# Mutating a minibinder against an Undibacterium DUF7684 family protein

The target was a DUF7684 family protein from Undibacterium, possibly a single domain of it.

Target sequence: MKMTVRYLCINPNADLPKLAPSPPFKVIVLADHAVTPEWQDKVSNHLVDAGCLYMMAWGVDCSAWDDALDWANIMKFIGEEIPEDKFLITTWHDDETVDEVLYFCKFIAKHPTVDLNSVLIFHISQQDVSEDLLARYETLSSEAG

Starting minibinder: RSAEARQRFKKLKKAKKDALIEIDRERPAKAPTLTEEDQKEFEEAEKQIFQMMRNLIRAYASQ

Predicted structure:
């Protein structure tokens, strides 16, 4: 019932802040800018290690973000079947608006074996827009109107 | 890792994401008069999509 939503704004290819271990969470990667493949892999491993179980990618190279997160999860379990409660679900949203991805995260993105009540908006941008995005997320409704 | 195999894998994965969006549009949670049968049907479709995603990842990783 209670959902927490956090926002992090990171310049492309910047040093990553330490992500404290969190309970399982879902993440929206909003990529306003291209990044190097090496940094993309670094972020992907960071998110998987921190307990991300659902990732929705939007923006520049969002299909590549989808691949990077999938690969990070697979490589963590080399030679083994990924347990259901550790299986990372990833999607990319190259023909959707930001609001449509926020909606997907809030109402559609469910993990079948783990309740995901924490959300991280990982925004690769030179502009911090946390007030705008958090307000847009909070006002979203699945009801008509 | 041929470009064709990766393209095919990604197309299937995107189709499954689109199916989840379509299930949400048809989901009767916005119309509480739908039957229990209809609700069970939607839940089963979501479960099947999750299993397909797992199977796709397993197949992709074994290449």
């Amino acid at each position: 019932m209670k959902m927490t939503v956090r926002y992090l704004c990171i310049n492309p290819n910047a040093d990553l802040p330490k992500l404290a271990p969190s309970p399982p969470f879902k993440v929206i990667v909003l990529a306003d800018h291209a990044v190097t493949p090496e940094w993309q892999d670094k972020v992907s491993n960071h998110l998987v290690d921190a307990g991300c179980l659902y990732m929705m990618a939007w923006g520049v190279d969002c299909s590549a973000w989808d691949d990077a997160l999938d690969w990070a999860n697979i490589m963590k379990f080399i030679g083994e079947e990924i347990p259901e409660d550790k299986f990372l679900i990833t999607t990319w949203h190259d023909d959707e608006t930001v609001d449509e991805v926020l909606y997907f995260c809030k109402f559609i993105a469910k993990h079948p074996t783990v309740d995901l009540n924490s959300v991280l908006i990982f925004h690769i941008s030179q502009q911090d827009v946390s007030e705008d995005l958090l307000a847009r997320y909070e006002t979203l409704s699945s009801e008509a109107g | 890792r041929s470009a064709e195999a990766r393209q095919r894998f990604k197309k299937l994965k995107k189709a499954k994401k689109d199916a989840l969006i379509e299930i949400d549009r048809e989901r009767p949670a916005k119309a509480p008069t739908l039957t229990e049968e209809d609700q069970k049907e939607f839940e089963e479709a979501e479960k099947q999509i999750f299993q397909m995603m797992r199977n796709l990842i397993r197949a992709y990783a074994s290449q």

All structures and binding outcomes here were predicted by computation, not measured.

## Design 1

R6Q and K30P changed the first helix of the starting binder, the initial reference. Binder Arg6 had grazed target Asp67, while Lys30 had no steady contact. One would expect this variant to bind much more weakly than the reference. No reliable pose emerged. Proline may have disrupted the helix, or the lost charge may have mattered, but neither mutation was tested alone.

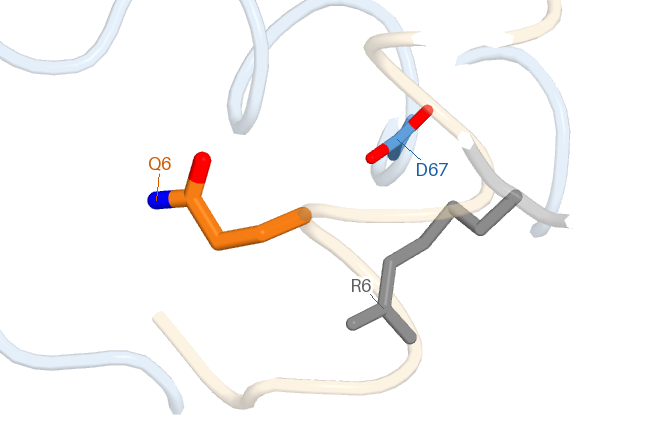
R6Q near target Asp67, with the variant overlaid on the earlier pose (old side chain gray, new orange, target residues blue). The close-ups each come from a single predicted structure, whose polar contacts are dashed; the text follows the consensus of the predictions, so the two can differ.

## Design 2

I57Y replaced a second-helix isoleucine that lay against target Ile74 and Phe87. Its predicted effect on binding was neutral. The tyrosine kept Phe87 and hydrogen-bonded to target Asp70 and Thr90, but left Ile74, while binder Gln51 and Tyr60 lost contacts. Gains and losses probably cancelled.

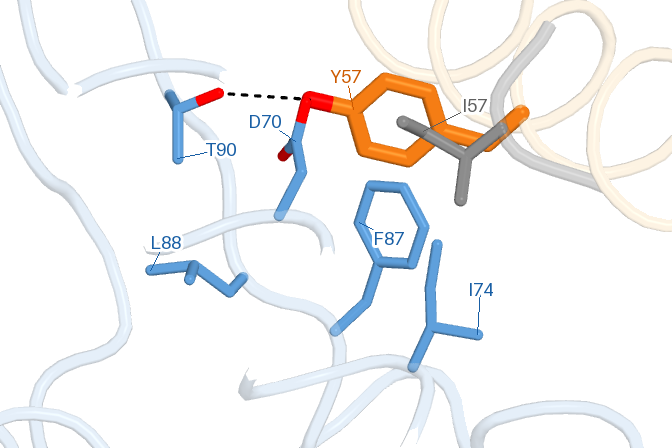
I57Y among target Asp70, Ile74, Phe87 and Thr90.

## Design 3

K14R and K47Y changed one position in each helix. Binder Lys14 had rested on target Trp92 and paired with Asp94; Lys47 had no lasting partner. Predicted affinity increased, and this design became the reference. Arg14 added a salt bridge to target Asp95, and Tyr47 packed against and hydrogen-bonded to target Glu84. Either could have helped by engaging these acidic loops.

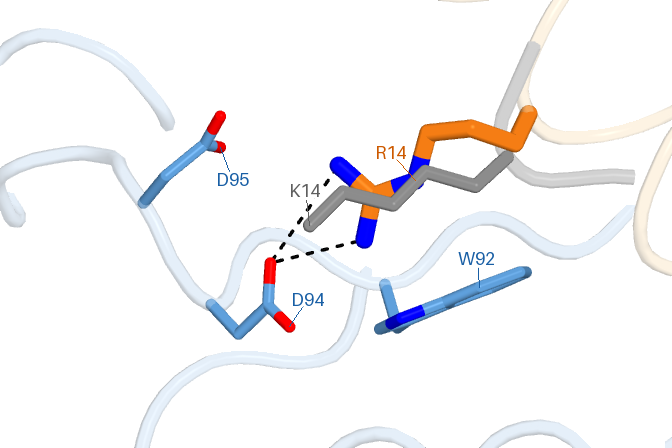
K14R beside target Trp92, Asp94 and Asp95.

## Design 4

K16Y replaced a first-helix lysine that only brushed target Ile89. The variant was expected to bind far more tightly and became the new reference. Tyr16 itself made no steady target contact, so its contacts did not explain the gain. Elsewhere, binder Lys13 gained a hydrogen bond to the backbone of target Thr90 and binder Met53 settled on target Ile89, though some other packing was lost. The effect may have been indirect, through how the helices sat.

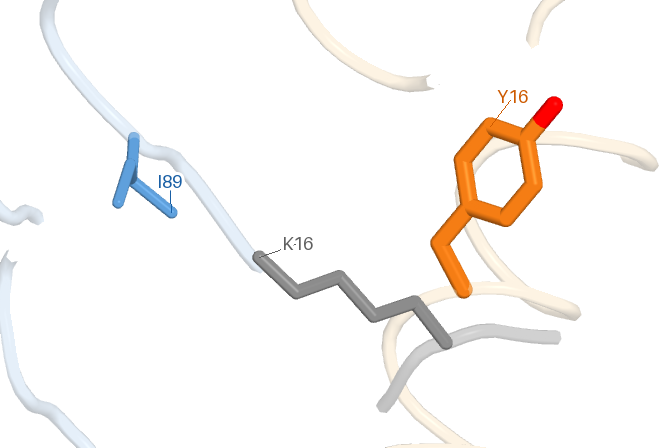
K16Y near target Ile89.

## Design 5

K10R altered a lysine that hydrogen-bonded to target Ser63, paired with Asp66 and Asp67, and lay on Trp92. The computed effect on binding was neutral, so the reference stood. Arginine kept the Ser63 backbone, Asp67 and Trp92, but lost Asp66 and the serine side chain. Retaining the positive charge seemed to suffice at this acidic patch.

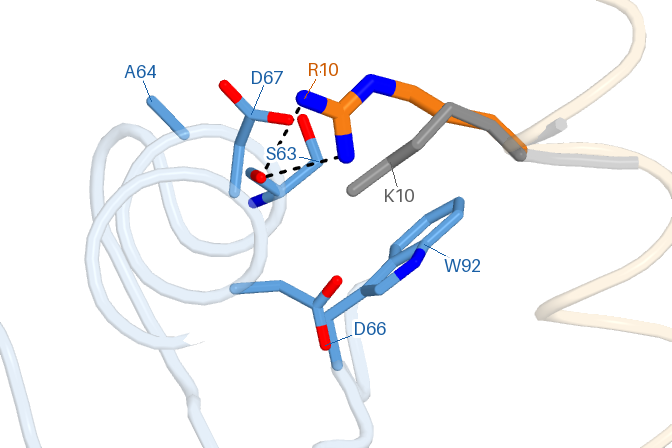
K10R among target Ser63, Asp66, Asp67 and Trp92.

## Design 6

F50H and Y60W exchanged aromatics on the second helix. Binder Phe50 had nestled among target Glu84, Phe87, Ile89, His111 and Pro112, and binder Tyr60 had leaned on target Trp71. Modelled affinity decreased. The pose shifted, with His50 bonding to the backbone of target Ile108 and Lys110, and Trp60 moving to target Asp70 and Ile74. Polar histidine may have suited the largely hydrophobic pocket poorly, though the tryptophan could also have contributed.

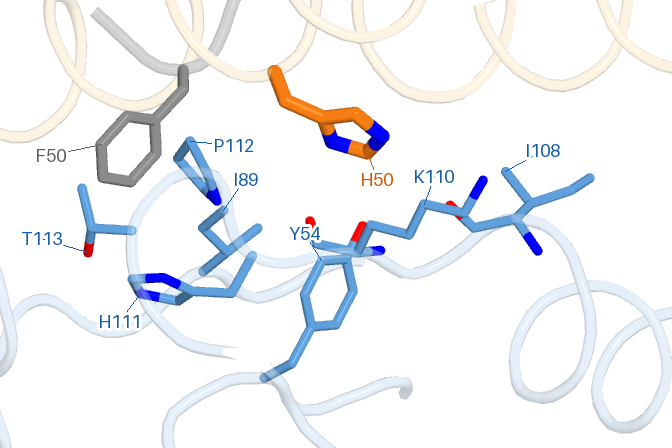
F50H with target Ile89, Ile108, Lys110, His111 and Pro112.

## Design 7

K13I and R54A removed positive charge from both helices. Binder Lys13 had bridged target Asp66 and Asp70, bonded to Thr90 and touched Trp92. Binder Arg54 had paired with target Glu81 and Glu84, bonded to the Ile82 backbone and rested on Phe87. Much weaker binding was expected. The binder shifted, and both new side chains merely skimmed the target. Neither could supply the old salt bridges or hydrogen bonds, a likely cause of the drop.

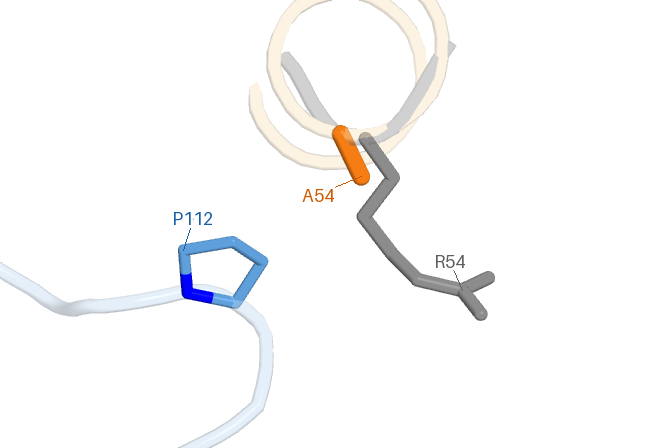
R54A near target Pro112, with the old binder overlaid on the new pose.

## Design 8

D24H and P28N lay late in the first helix. Binder Asp24 had hydrogen-bonded to target Tyr103 and touched Ile108; Pro28 had no stable contact. The binding prediction was favorable, making this design the reference. His24 kept those contacts and added target Phe107, while Asn28 bonded to the backbone of target Ser142. A ring plausibly suited this aromatic surface better than a carboxylate, and removing proline may have eased the helix.

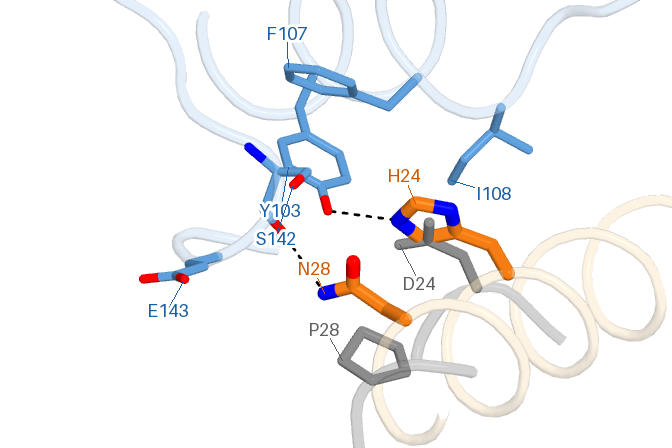
D24H and P28N beside target Tyr103, Phe107, Ile108 and Ser142.

## Design 9

K10E and R14Q reversed the charge facing target Asp66 and Asp67 and removed the arginine that held target Trp92 and Asp94. Predicted affinity fell sharply. In a shifted pose, Glu10 bonded to target Trp71 but sat close to the like charge of Asp67, and Gln14 made only glancing contact. Repulsion and lost salt bridges probably combined.

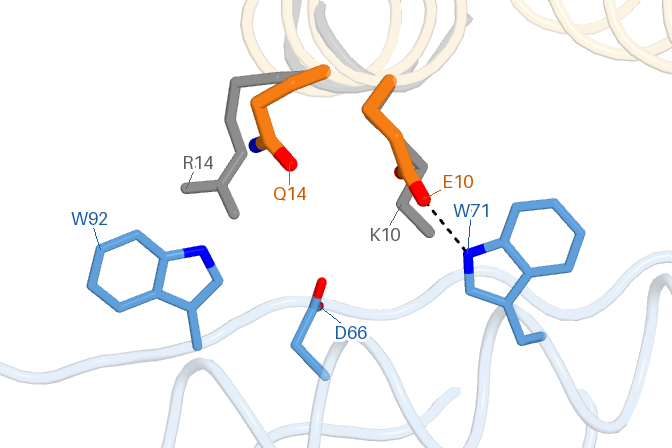
K10E and R14Q near target Asp66, Trp71 and Trp92, with the old binder overlaid on the new pose.

## Design 10

K13R and H24L replaced the lysine linking target Asp66, Asp70 and Thr90, and the histidine on target Tyr103, Phe107 and Ile108. One would expect far weaker binding than with the reference. Arg13 held only Asp70, and Leu24 left the aromatic pair. As the pose moved, binder Lys17 took over much of the old Lys13 site. Keeping the charge at 13 did not rescue the design, but either mutation could have displaced it.

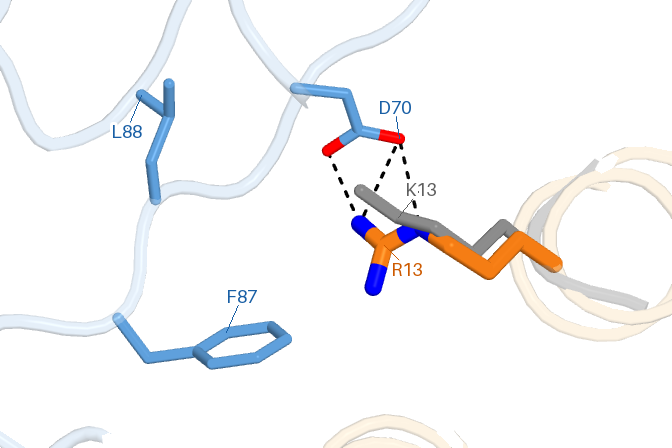
K13R near target Asp70, Phe87 and Leu88, with the old binder overlaid on the new pose.

## Design 11

K10E was next paired with H24Y, again changing the binder's partners for target Asp66 and Asp67 and for Tyr103 and Phe107. The prediction for binding was unfavorable. Tyr24 reproduced the histidine's contacts, whereas Glu10 kept only target Trp92, and binder Arg6 lost target Ser63 and Asp67. This pointed to the charge reversal as the likelier cause.

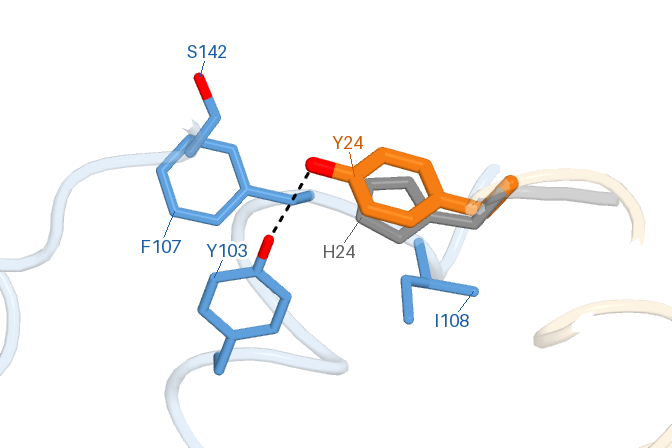
H24Y against target Tyr103, Phe107 and Ile108.

## Design 12

R14K and E46D shortened the arginine on target Trp92 and Asp94 and a second-helix glutamate that brushed target Lys110 and Pro112. Computed affinity was maintained, and the reference was kept. Lys14 preserved the packing and salt bridge, losing the bond to the Trp92 backbone, while Asp46 stayed peripheral. Either basic residue seemed adequate at 14, hinting that Tyr47 had mattered more in design 3.

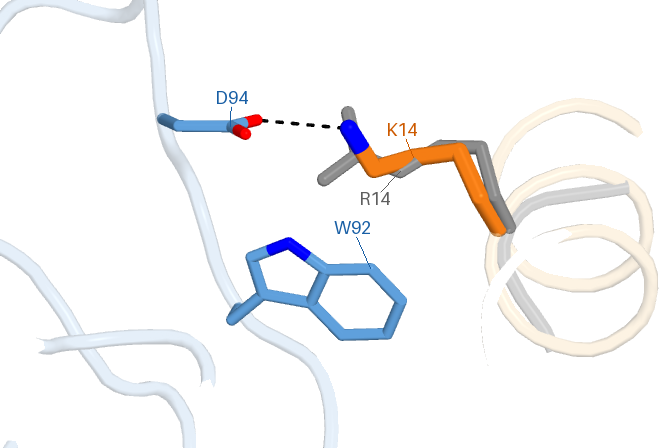
R14K beside target Trp92 and Asp94.

## Design 13

R1V and I57V changed the binder's N-terminal residue, which lay on target Trp71, and the isoleucine against target Asp70, Ile74 and Phe87. The variant was expected to bind about as tightly as the reference. Val1 still touched Trp71, and Val57 kept Ile74 and Phe87. The smaller side chains apparently preserved the useful packing.

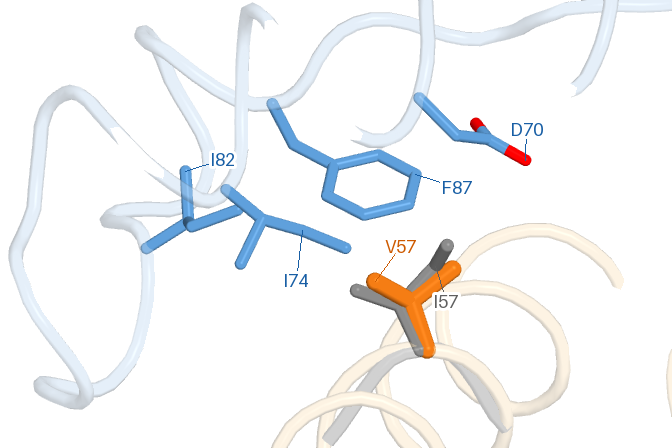
I57V among target Asp70, Ile74, Ile82 and Phe87.

## Design 14

H24L and I57N replaced the histidine on target Tyr103 and Phe107 and the isoleucine on target Ile74 and Phe87. The predicted effect on binding was strongly unfavorable. Asn57 retained both hydrophobic partners, but Leu24 again lost the aromatic pair and the pose shifted. The parallel with design 10 cast suspicion on leucine, which lacks a ring and a hydrogen-bonding group, although burying polar asparagine may also have carried a cost.

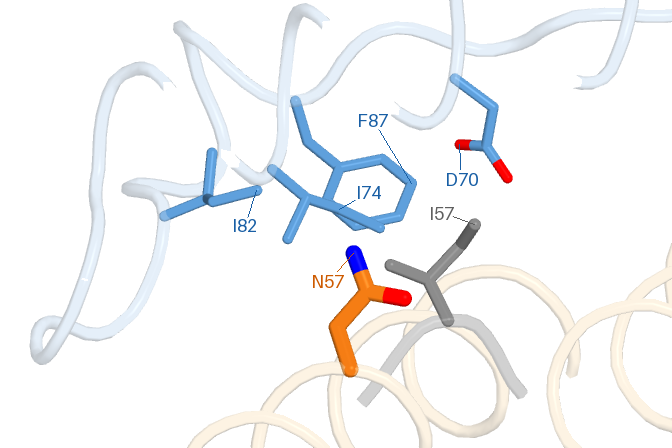
I57N among target Asp70, Ile74, Ile82 and Phe87.

## Design 15

L20I and N28L altered a leucine that grazed target Tyr54 and Ile108 and the asparagine bonded to the backbone of target Ser142. Modelled affinity held steady, leaving the reference in place. Both new residues touched the target only lightly. The Ser142 bond therefore looked dispensable, suggesting that His24 or the removal of proline had driven the gain in design 8.

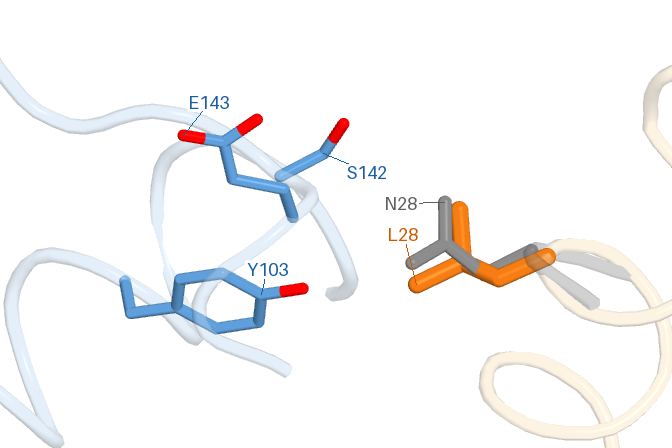
N28L near target Tyr103, Ser142 and Glu143.

## Design 16

K13L, made alone, replaced the lysine contacting target Asp66, Asp70, Thr90 and Trp92. One would expect the variant to bind much more weakly. Leu13 scarcely reached Asp70, and binder Lys17 again moved onto the vacated site as the pose shifted. This isolated the importance of position 13, where a lysine amine probably anchored the helix by satisfying both the aspartates and the threonine.

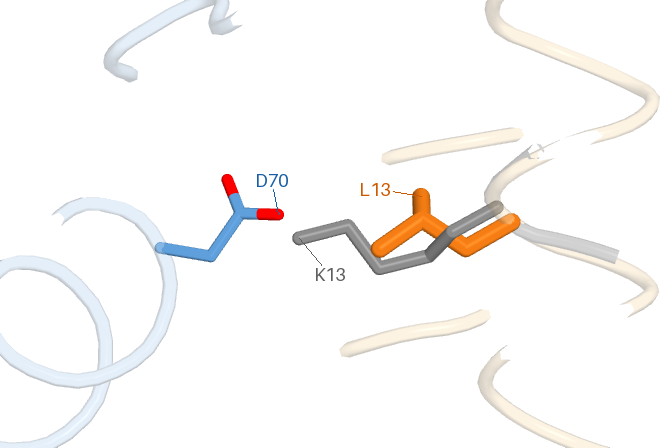
K13L near target Asp70, with the old binder overlaid on the new pose.

## Design 17

R54L replaced the arginine that paired with target Glu81 and Glu84, bonded to the Ile82 backbone and lay on Phe87. The binding prediction was neutral, and the reference remained. Leucine gave up the polar contacts but still packed against Glu84 and Phe87. These salt bridges thus seemed expendable, and K13I became the stronger suspect in design 7.

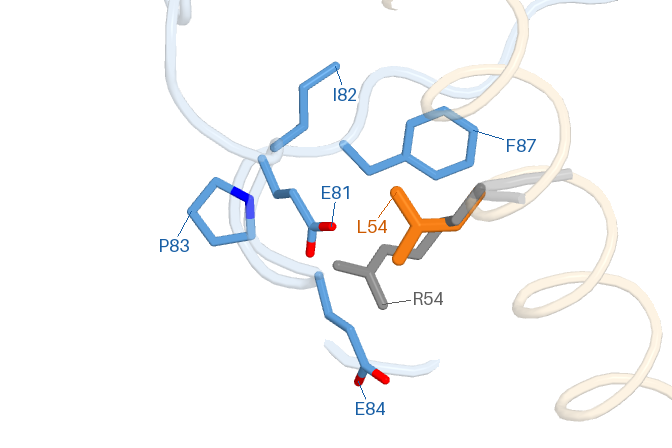
R54L beside target Glu81, Ile82, Glu84 and Phe87.

## Design 18

R6N and K17T shortened basic residues on the first helix. Binder Arg6 had engaged target Ser63 and Asp67. Binder Lys17 had packed on target Thr91, His93 and Phe104, bonded to Trp92 and His93, and paired with Glu96. Predicted affinity declined. Asn6 had no steady partner and Thr17 kept only Thr91. Lost reach and charge were the likely reasons, though the mutations were not separated.

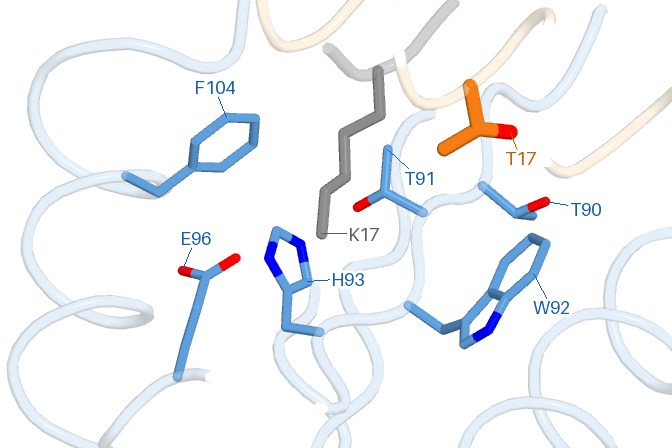
K17T near target Thr91, Trp92, His93, Glu96 and Phe104.

## The best design and what the target wants

Design 8 was the best overall, carrying K14R, K16Y, D24H, P28N and K47Y. Its modelled interface was confident, and it was predicted to bind far better than the starting binder.

Final sequence: RSAEARQRFKKLKRAYKDALIEIHRERNAKAPTLTEEDQKEFEEAEYQIFQMMRNLIRAYASQ

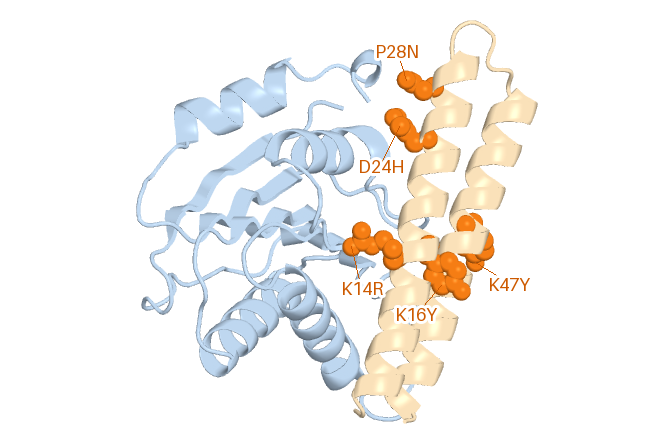
The final complex, with the target pale blue, the binder pale orange and side chains that differ from the start as orange spheres.

The predictions favored long, basic side chains along the binder's first helix, facing target Asp66, Asp67, Asp70, Asp94 and Glu96. Lys13 had the clearest support, since every design replacing it fared far worse. Lysine or arginine served at 10 and 14, and Arg6 and Lys17 appeared worth keeping. Position 24 favored a ring able to hydrogen-bond to target Tyr103 and pack on Phe107, with histidine the best supported. Tyr16 brought a large predicted gain without steady target contact.

On the second helix, the predictions favored hydrophobic packing around target Ile74, Phe87 and Ile89. Phe50 and Tyr47 belonged to the best arrangement, though neither was tested alone. Position 54 accepted leucine, and 57 accepted valine or tyrosine.

The predictions argued most directly against leucine at 13. Evidence from paired mutations also weighed against glutamate at 10, leucine at 24, short side chains at 6 and 17, histidine at 50 with tryptophan at 60, and proline at 30.